Interviewer: The target is a protein from the SCCmec staphylococcal cassette region, isolate CMFT106.

Its sequence is: MRMCLSGSSFDDNLKHNIYFHPAEKRGYSFKPIEYIGLYKDKAIKAIGKVDKVIVTEINESSLSLKTVYPVGTELSIDEYEIVKNKIMVLGKEKWTNLLNEPHYYYLIEDFIETDYKKISKGGSMGVKYFNVNEILNRDCLTTEQIAKELCNKDWE

The starting minibinder is: QNFEDMSEQELANLYENMVDDYGSDFSPEEIVDIFNAFAGEGEFEEGQEYTPEELLAIYQEIEAAQ

Predicted structure:
């Protein structure tokens, strides 16, 4: 699980089942990851299974989508239109840089609410990686099972 | 990753996370001042976690260097 900052984007991430960051700025790359955890209120408050990762290309008058993970997969025509509309809405309403620069978008099956509390003082200032199987001492869990079990664990 | 390398979306997320995480330790004005100092001059590694005392110490070092 990749924990990502969501203090301002949390509701947008849940509503659209999406997470995003720039593709062309220094230090940005996508990683093939199974889960995204949304960090808010000193906790991971949601977890989502990554279905696909896309990148946008910006031409003068248009935005196009390309699937980058899993390798060799494509969006269906219906998926392409749905995802493009989400990006346009997010960019017009709040995140204007989505329309001006290439971004990676992590398309999530469903974000499931959880409460994996950070019990130590202060906050996290960046991305953190968690091995959910090690935290839970189990494997082969569904996203819903992981979300339920994380509520019973503390992040030290 | 330095704050200079962060996107506007990541900076907005970080700011709101700092309000939540440090709101009982610092005033809103102090959080704004700490955030702005770090966004301009601070350096954070990916996955760094700071106590309120550590965060304040780094802020004071940045201010002293100006």
């Amino acid at each position: 699980m990749r924990m990502c900052l969501s203090g301002s984007s949390f509701d947008d991430n849940l509503k659209h089942n999406i997470y995003f960051h720039p593709a062309e700025k220094r230090g940005y790359s996508f990683k093939p990851i199974e889960y995204i955890g949304l960090y808010k209120d000193k906790a991971i408050k949601a977890i989502g299974k990554v279905d696909k990762v896309i990148v946008t290309e910006i031409n003068e008058s248009s935005l196009s989508l390309k699937t980058v993970y899993p390798v060799g997969t494509e969006l269906s025509i219906d998926e392409y239109e749905i995802v493009k509309n989400k990006i346009m809405v997010l960019g017009k309403e709040k995140w204007t840089n989505l329309l001006n620069e290439p971004h990676y978008y992590y398309l999530i099956e469903d974000f499931i609410e959880t409460d994996y509390k950070k019990i130590s003082k202060g906050g996290s200032m960046g991305v953190k990686y968690f091995n959910v199987n090690e935290i839970l001492n189990r494997d082969c869990l569904t996203t819903e099972q992981i979300a339920k079990e994380l509520c019973n664990k503390d992040w030290e | 990753q330095n704050f200079e390398d962060m996107s506007e979306q990541e900076l907005a997320n970080l700011y709101e996370n700092m309000v939540d995480d440090y709101g009982s330790d610092f005033s809103p004005e102090e959080i704004v001042d700490i955030f702005n100092a770090f966004a301009g001059e601070g350096e954070f590694e990916e996955g760094q976690e700071y106590t309120p005392e550590e965060l304040l110490a780094i802020y004071q070092e940045i201010e002293a260097a100006q």

Nothing here is measured; all structures and effects on binding are a model's predictions.

The first trial is Q48→M, in a binder loop whose backbone hydrogen-bonds to that of target M125. Where does it land relative to the starting design?

Designer: Above it in predicted binding, so it becomes the current lead. M48 keeps the backbone bond. Elsewhere, binder L55 now rests against target M125 and binder D20 forms a salt bridge with target K40, while binder D5 loses its bridge to target R26. A nonpolar side chain may suit the surroundings of M125 better.

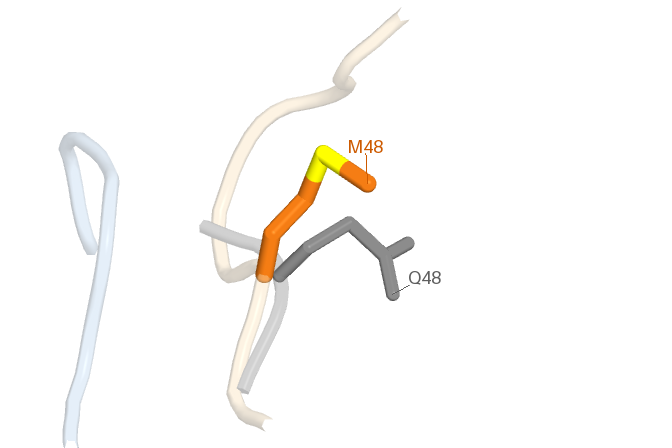
Q48→M, with the old side chain gray and the new one orange; target residues are blue in close-ups, but none is near enough here. Only one of the repeated predictions is pictured each time, with dashes for its possible hydrogen bonds; the description keeps to bonds found in a majority of the models.

Interviewer: In the binder's first helix, D21 hydrogen-bonds to target Y39 and the K42 backbone, and also touches G123. Is D21→G a gain, a loss or neutral?

Designer: A large predicted loss, and the model can no longer place the binder reliably. Glycine removes the side chain that makes those contacts, and its flexibility probably weakens the helix too.

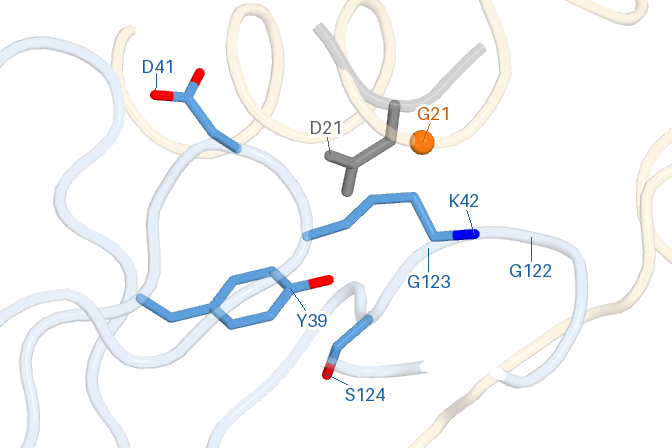
D21→G beside target Y39, D41, K42 and G122 to S124.

Interviewer: Next is N17→D/D20→V/D21→R. Binder N17 hydrogen-bonds to the target backbone at G7 and Y39, D20 pairs with target K40 beside the like-charged D41, and D21 holds target Y39 and K42. Does binding rise?

Designer: No, it is predicted to fall sharply, with no trustworthy bound structure. Aspartate lacks asparagine's hydrogen-bond donor, valine cannot form a salt bridge, and arginine reverses a charge. Any of these could be responsible.

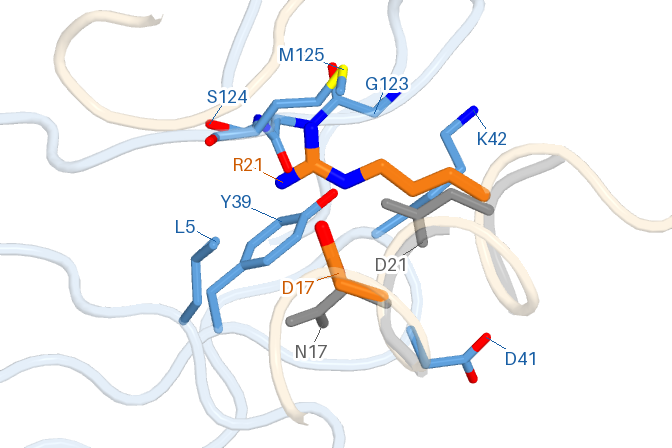
D21→R and N17→D laid onto the earlier pose, near target L5, Y39, K42 and M125.

Interviewer: Binder Y22 lies against target G122 and G123 and hydrogen-bonds to the G123 backbone. Where does Y22→R land relative to the current lead?

Designer: Far below it in the predictions, and how it would dock is uncertain. Glycines leave the target backbone exposed, and a flat ring may cover that surface better than a flexible, charged chain.

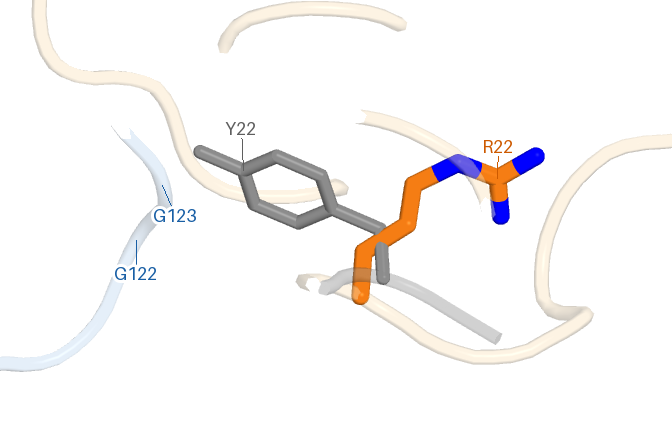
Y22→R next to target G122 and G123.

Interviewer: Binder loop residue Y50 pairs backbone to backbone with target G123 and leans on M125. How would you label Y50→L?

Designer: A predicted gain, and it joins M48 in the current lead. Leucine preserves both interactions, although binder Y22 loses contact with target G122, and binder L55 with target M125. The ring appears dispensable here, but the contacts don't explain the improvement.

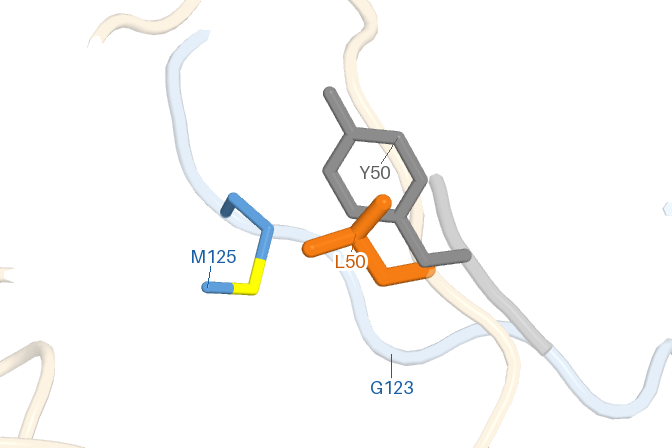
Y50→L with target G123 and M125.

Interviewer: Binder L14 reaches from the first helix to target L5 and M125. Does binding improve after L14→V?

Designer: No, modelled binding falls. Valine only grazes those residues, probably because it is too short to fill this hydrophobic space. Binder F44 gains contact with target M125 and binder E49 a hydrogen bond to target S120, apparently without making up the difference.

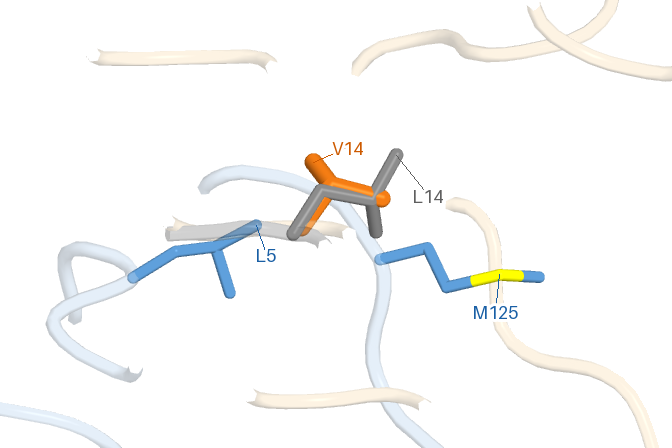
L14→V facing target L5 and M125.

Interviewer: Now take F3→M/Q9→R/M48→E. Binder F3 just brushes target M125, Q9 sits against target F20 and W95, and M48 now touches M125 as well as bonding to its backbone. Where does this variant land?

Designer: Far below the current lead, by prediction, with no dependable pose. Placing charges beside nonpolar target residues is a plausible cause, though the trial cannot separate the mutations.

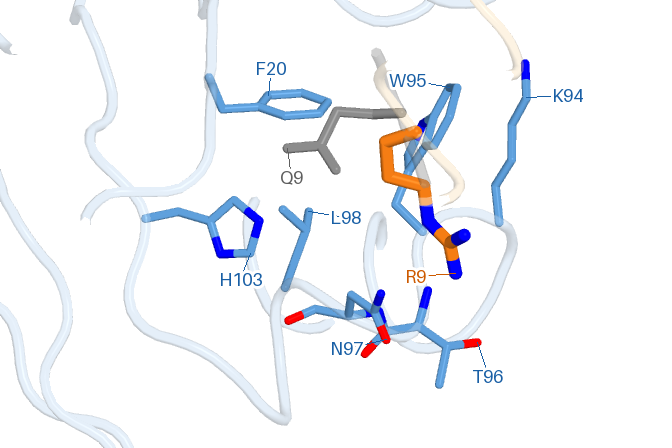
Q9→R among target F20, W95, L98 and H103.

Interviewer: Q9→L changes only that first-helix glutamine beside target F20 and W95. Gain, loss or neutral?

Designer: A large computed loss. Leucine still touches both rings, so the contacts offer no clear explanation. The polar amide may matter: it hydrogen-bonds to target H103 in the starting design, though that bond is not seen in the current lead.

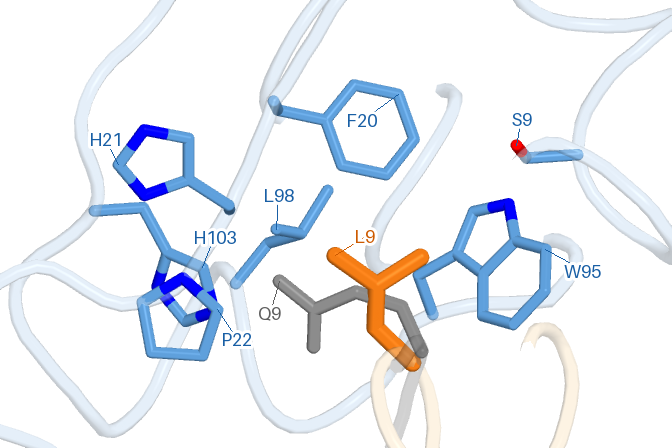
Q9→L with target S9, F20, W95 and H103.

Interviewer: Binder N17 nestles against target L5 and Y39 while bonding to the backbone at G7 and Y39. Does N17→H raise binding?

Designer: No, predicted binding drops steeply, and no convincing complex emerges. Histidine can form hydrogen bonds, but its bulkier ring probably cannot reproduce the geometry of the small amide.

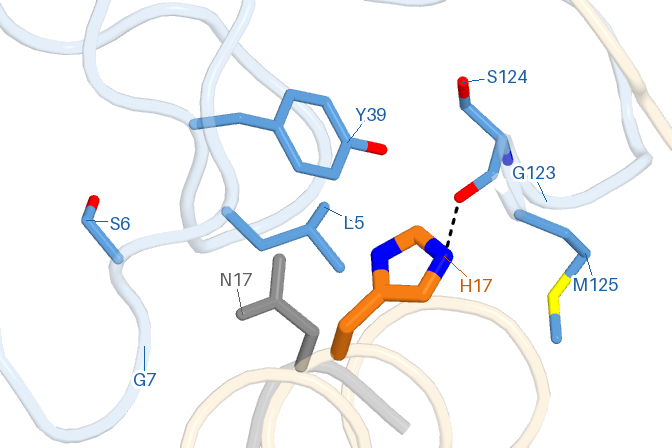
N17→H near target L5, S6, G7 and Y39.

Interviewer: N17→L puts a side chain of more similar size against the same stretch of target backbone. Where does it stand?

Designer: Far below the current lead in the model, again without a reliable placement. Leucine's side chain cannot hydrogen-bond at all. Together with histidine, it suggests that the site needs both polarity and a particular shape.

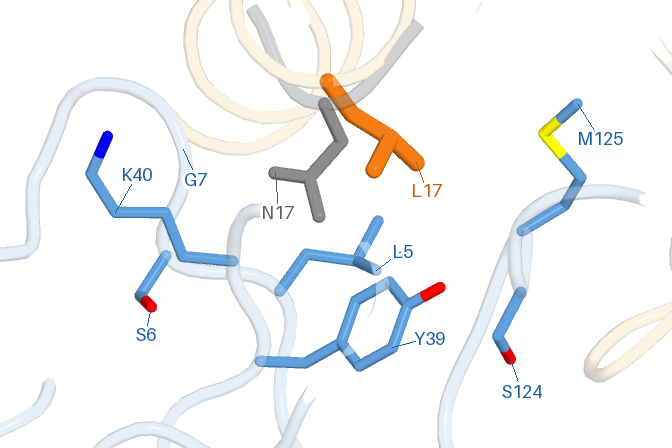
N17→L near target L5, G7, Y39 and K40.

Interviewer: N17→Q/D21→Q/E46→W alters both binder residues that bond to target Y39, plus a loop glutamate touching target Y129. Which label does it get?

Designer: A heavy predicted loss, with the binding mode unresolved. Glutamine's extra carbon may push the polar groups at 17 and 21 past their partners, but the lost charges or the bulky tryptophan could also contribute.

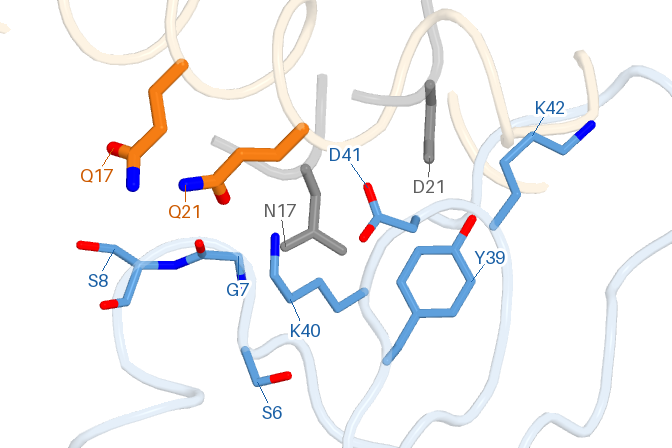
D21→Q and N17→Q laid onto the earlier pose, with target S6 to S8 and Y39 to K42.

Interviewer: Binder E8, at the start of the first helix, hydrogen-bonds to the backbone of target N97. Does binding go up with E8→D?

Designer: No, it is expected to go down. Aspartate keeps the charge but hardly reaches N97, so length seems to matter. Binder E10 picks up a contact with target P22, but the current lead stays as it is.

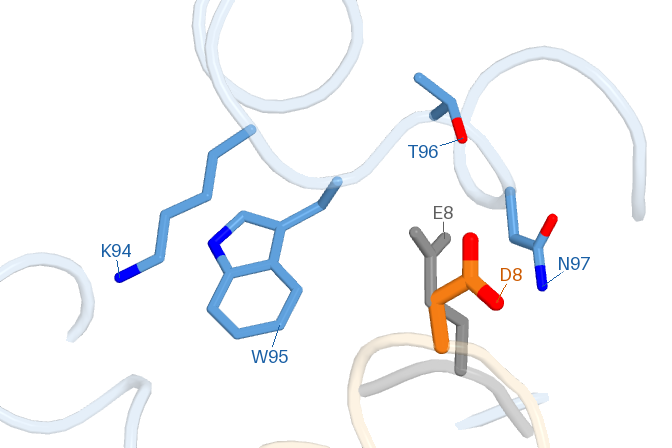
E8→D beside target K94 to N97.

Interviewer: Next comes L14→V/D25→Y/F44→I. Binder L14 contacts target L5 and M125, D25 has no regular partner, and loop residue F44 skims target M125 and G126. Where does the combination land?

Designer: Above the current lead in predicted binding, so all three mutations carry forward. V14 holds only target L5, Y25 reaches target K121, and I44 settles against M125. Binder E10 and E49 gain contacts with target P22 and S120 respectively, while binder D20 loses its salt bridge. Since V14 alone is unfavorable, the other mutations probably offset or accommodate it.

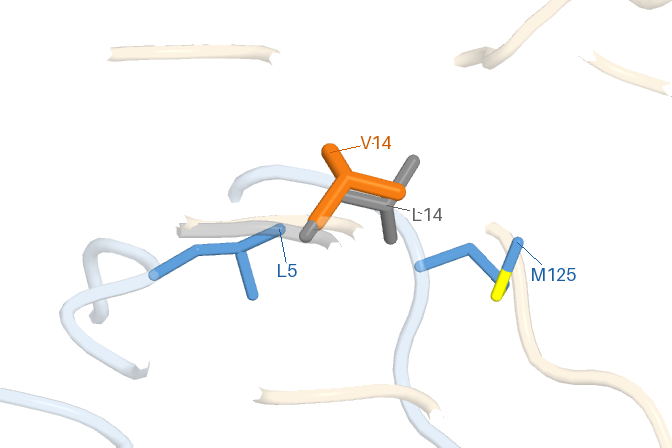
L14→V from the combined variant, with target L5 and M125.

Interviewer: Y25→D restores the original residue in the first helix, where the tyrosine lies against target K121. Is that a gain, a loss or neutral?

Designer: A predicted loss, so Y25 stays. Aspartate makes no lasting target contact, despite being opposite in charge to lysine. Binder D20 regains target K40, and binder D21 trades the target S124 backbone for K42. This reversal isolates a benefit from tyrosine, probably from its ring lying along the lysine's hydrocarbon stem.

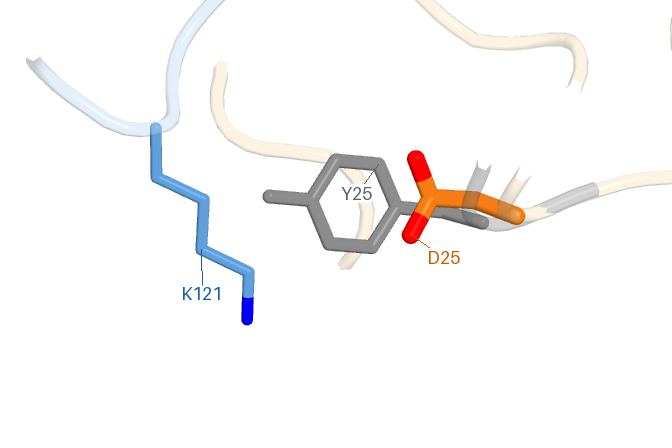
Y25→D next to target K121.

Interviewer: In the current lead, binder E8 makes only glancing contact with target W95 and N97. Does binding rise after E8→P?

Designer: No, computed binding falls a long way. Proline finds no stable partner and the binder shifts, losing the hydrogen bonds from its Q1 to target Y28 and its N13 to the target G7 backbone, along with its S7 contact with target P22. Proline's rigid ring may alter how the start of the helix sits.

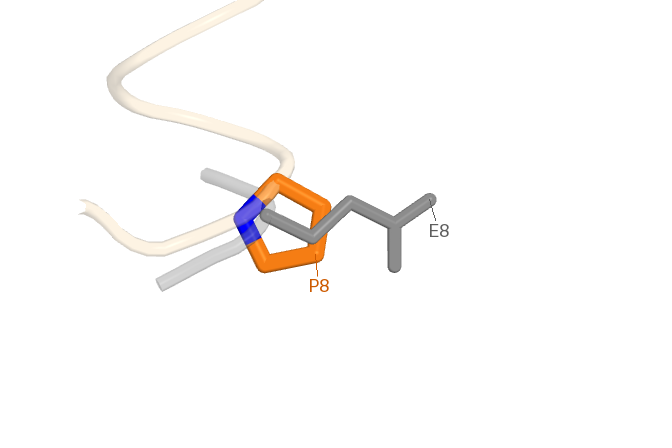
E8→P with the old binder laid onto the new pose and no target residue close enough to draw.

Interviewer: F3→M/V32→A/E61→A changes the binder's opening loop, second helix and third helix, at positions with no consistent target contact. Where does it land?

Designer: Above the current lead in the predictions, and it takes over. The new residues make no steady contact either, but binder D20 recovers its salt bridge with target K40, and binder D21 moves from target S124 back to K42. The effect may be indirect, through the binder's fold, and no single mutation can take the credit.

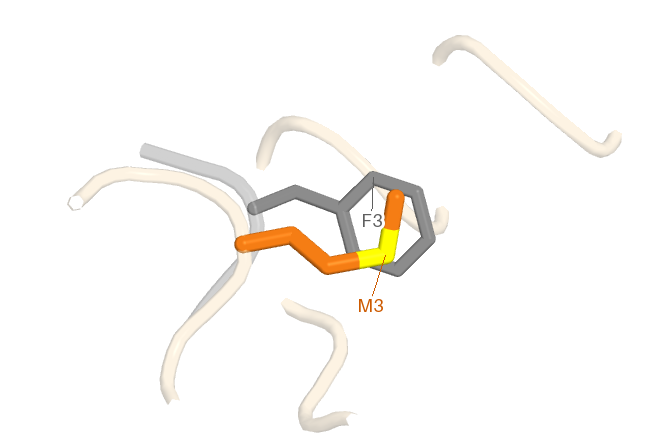
F3→M, with no target residue near enough to be shown.

Interviewer: Which design is best overall?

Designer: That one, carrying F3→M/L14→V/D25→Y/V32→A/F44→I/Q48→M/Y50→L/E61→A. It is predicted to bind far better than the start, and its interface is modelled with confidence.

Its sequence is: QNMEDMSEQELANVYENMVDDYGSYFSPEEIADIFNAFAGEGEIEEGMELTPEELLAIYQAIEAAQ

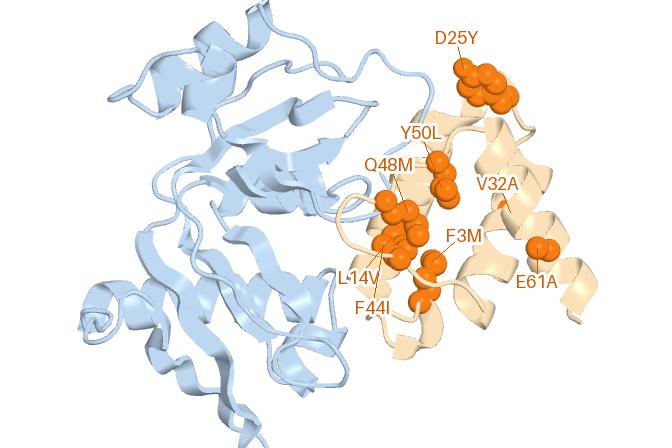
The final complex, with the target pale blue, the binder pale orange and side chains that differ from the start as orange spheres.

Interviewer: What does this target want from a binder?

Designer: The predictions favor a first helix with closely fitted polar side chains. Binder N17 bonds to the target backbone at S6, G7 and Y39, and binder D21 to target Y39 and K42. Binder N13, never varied, bonds along the target's L5 to S9 stretch. Around these, the preferences are glutamate at 8, glutamine at 9 beside target F20, W95 and H103, and tyrosines at 22 and 25 facing target G123 and K121.

They also favor a binder loop whose residues 47, 48 and 50 pair with the target backbone at V127, M125 and G123. Nonpolar side chains surround target M125: binder M48 and L50 each help as single mutations, while M18 and I44 touch it without having been tested alone.

They argue against replacing binder Q9, N17, D21 or Y22, putting aspartate or proline at 8, or shortening L14 on its own. The predicted gains come from leaving that polar core intact and adjusting the binder around it.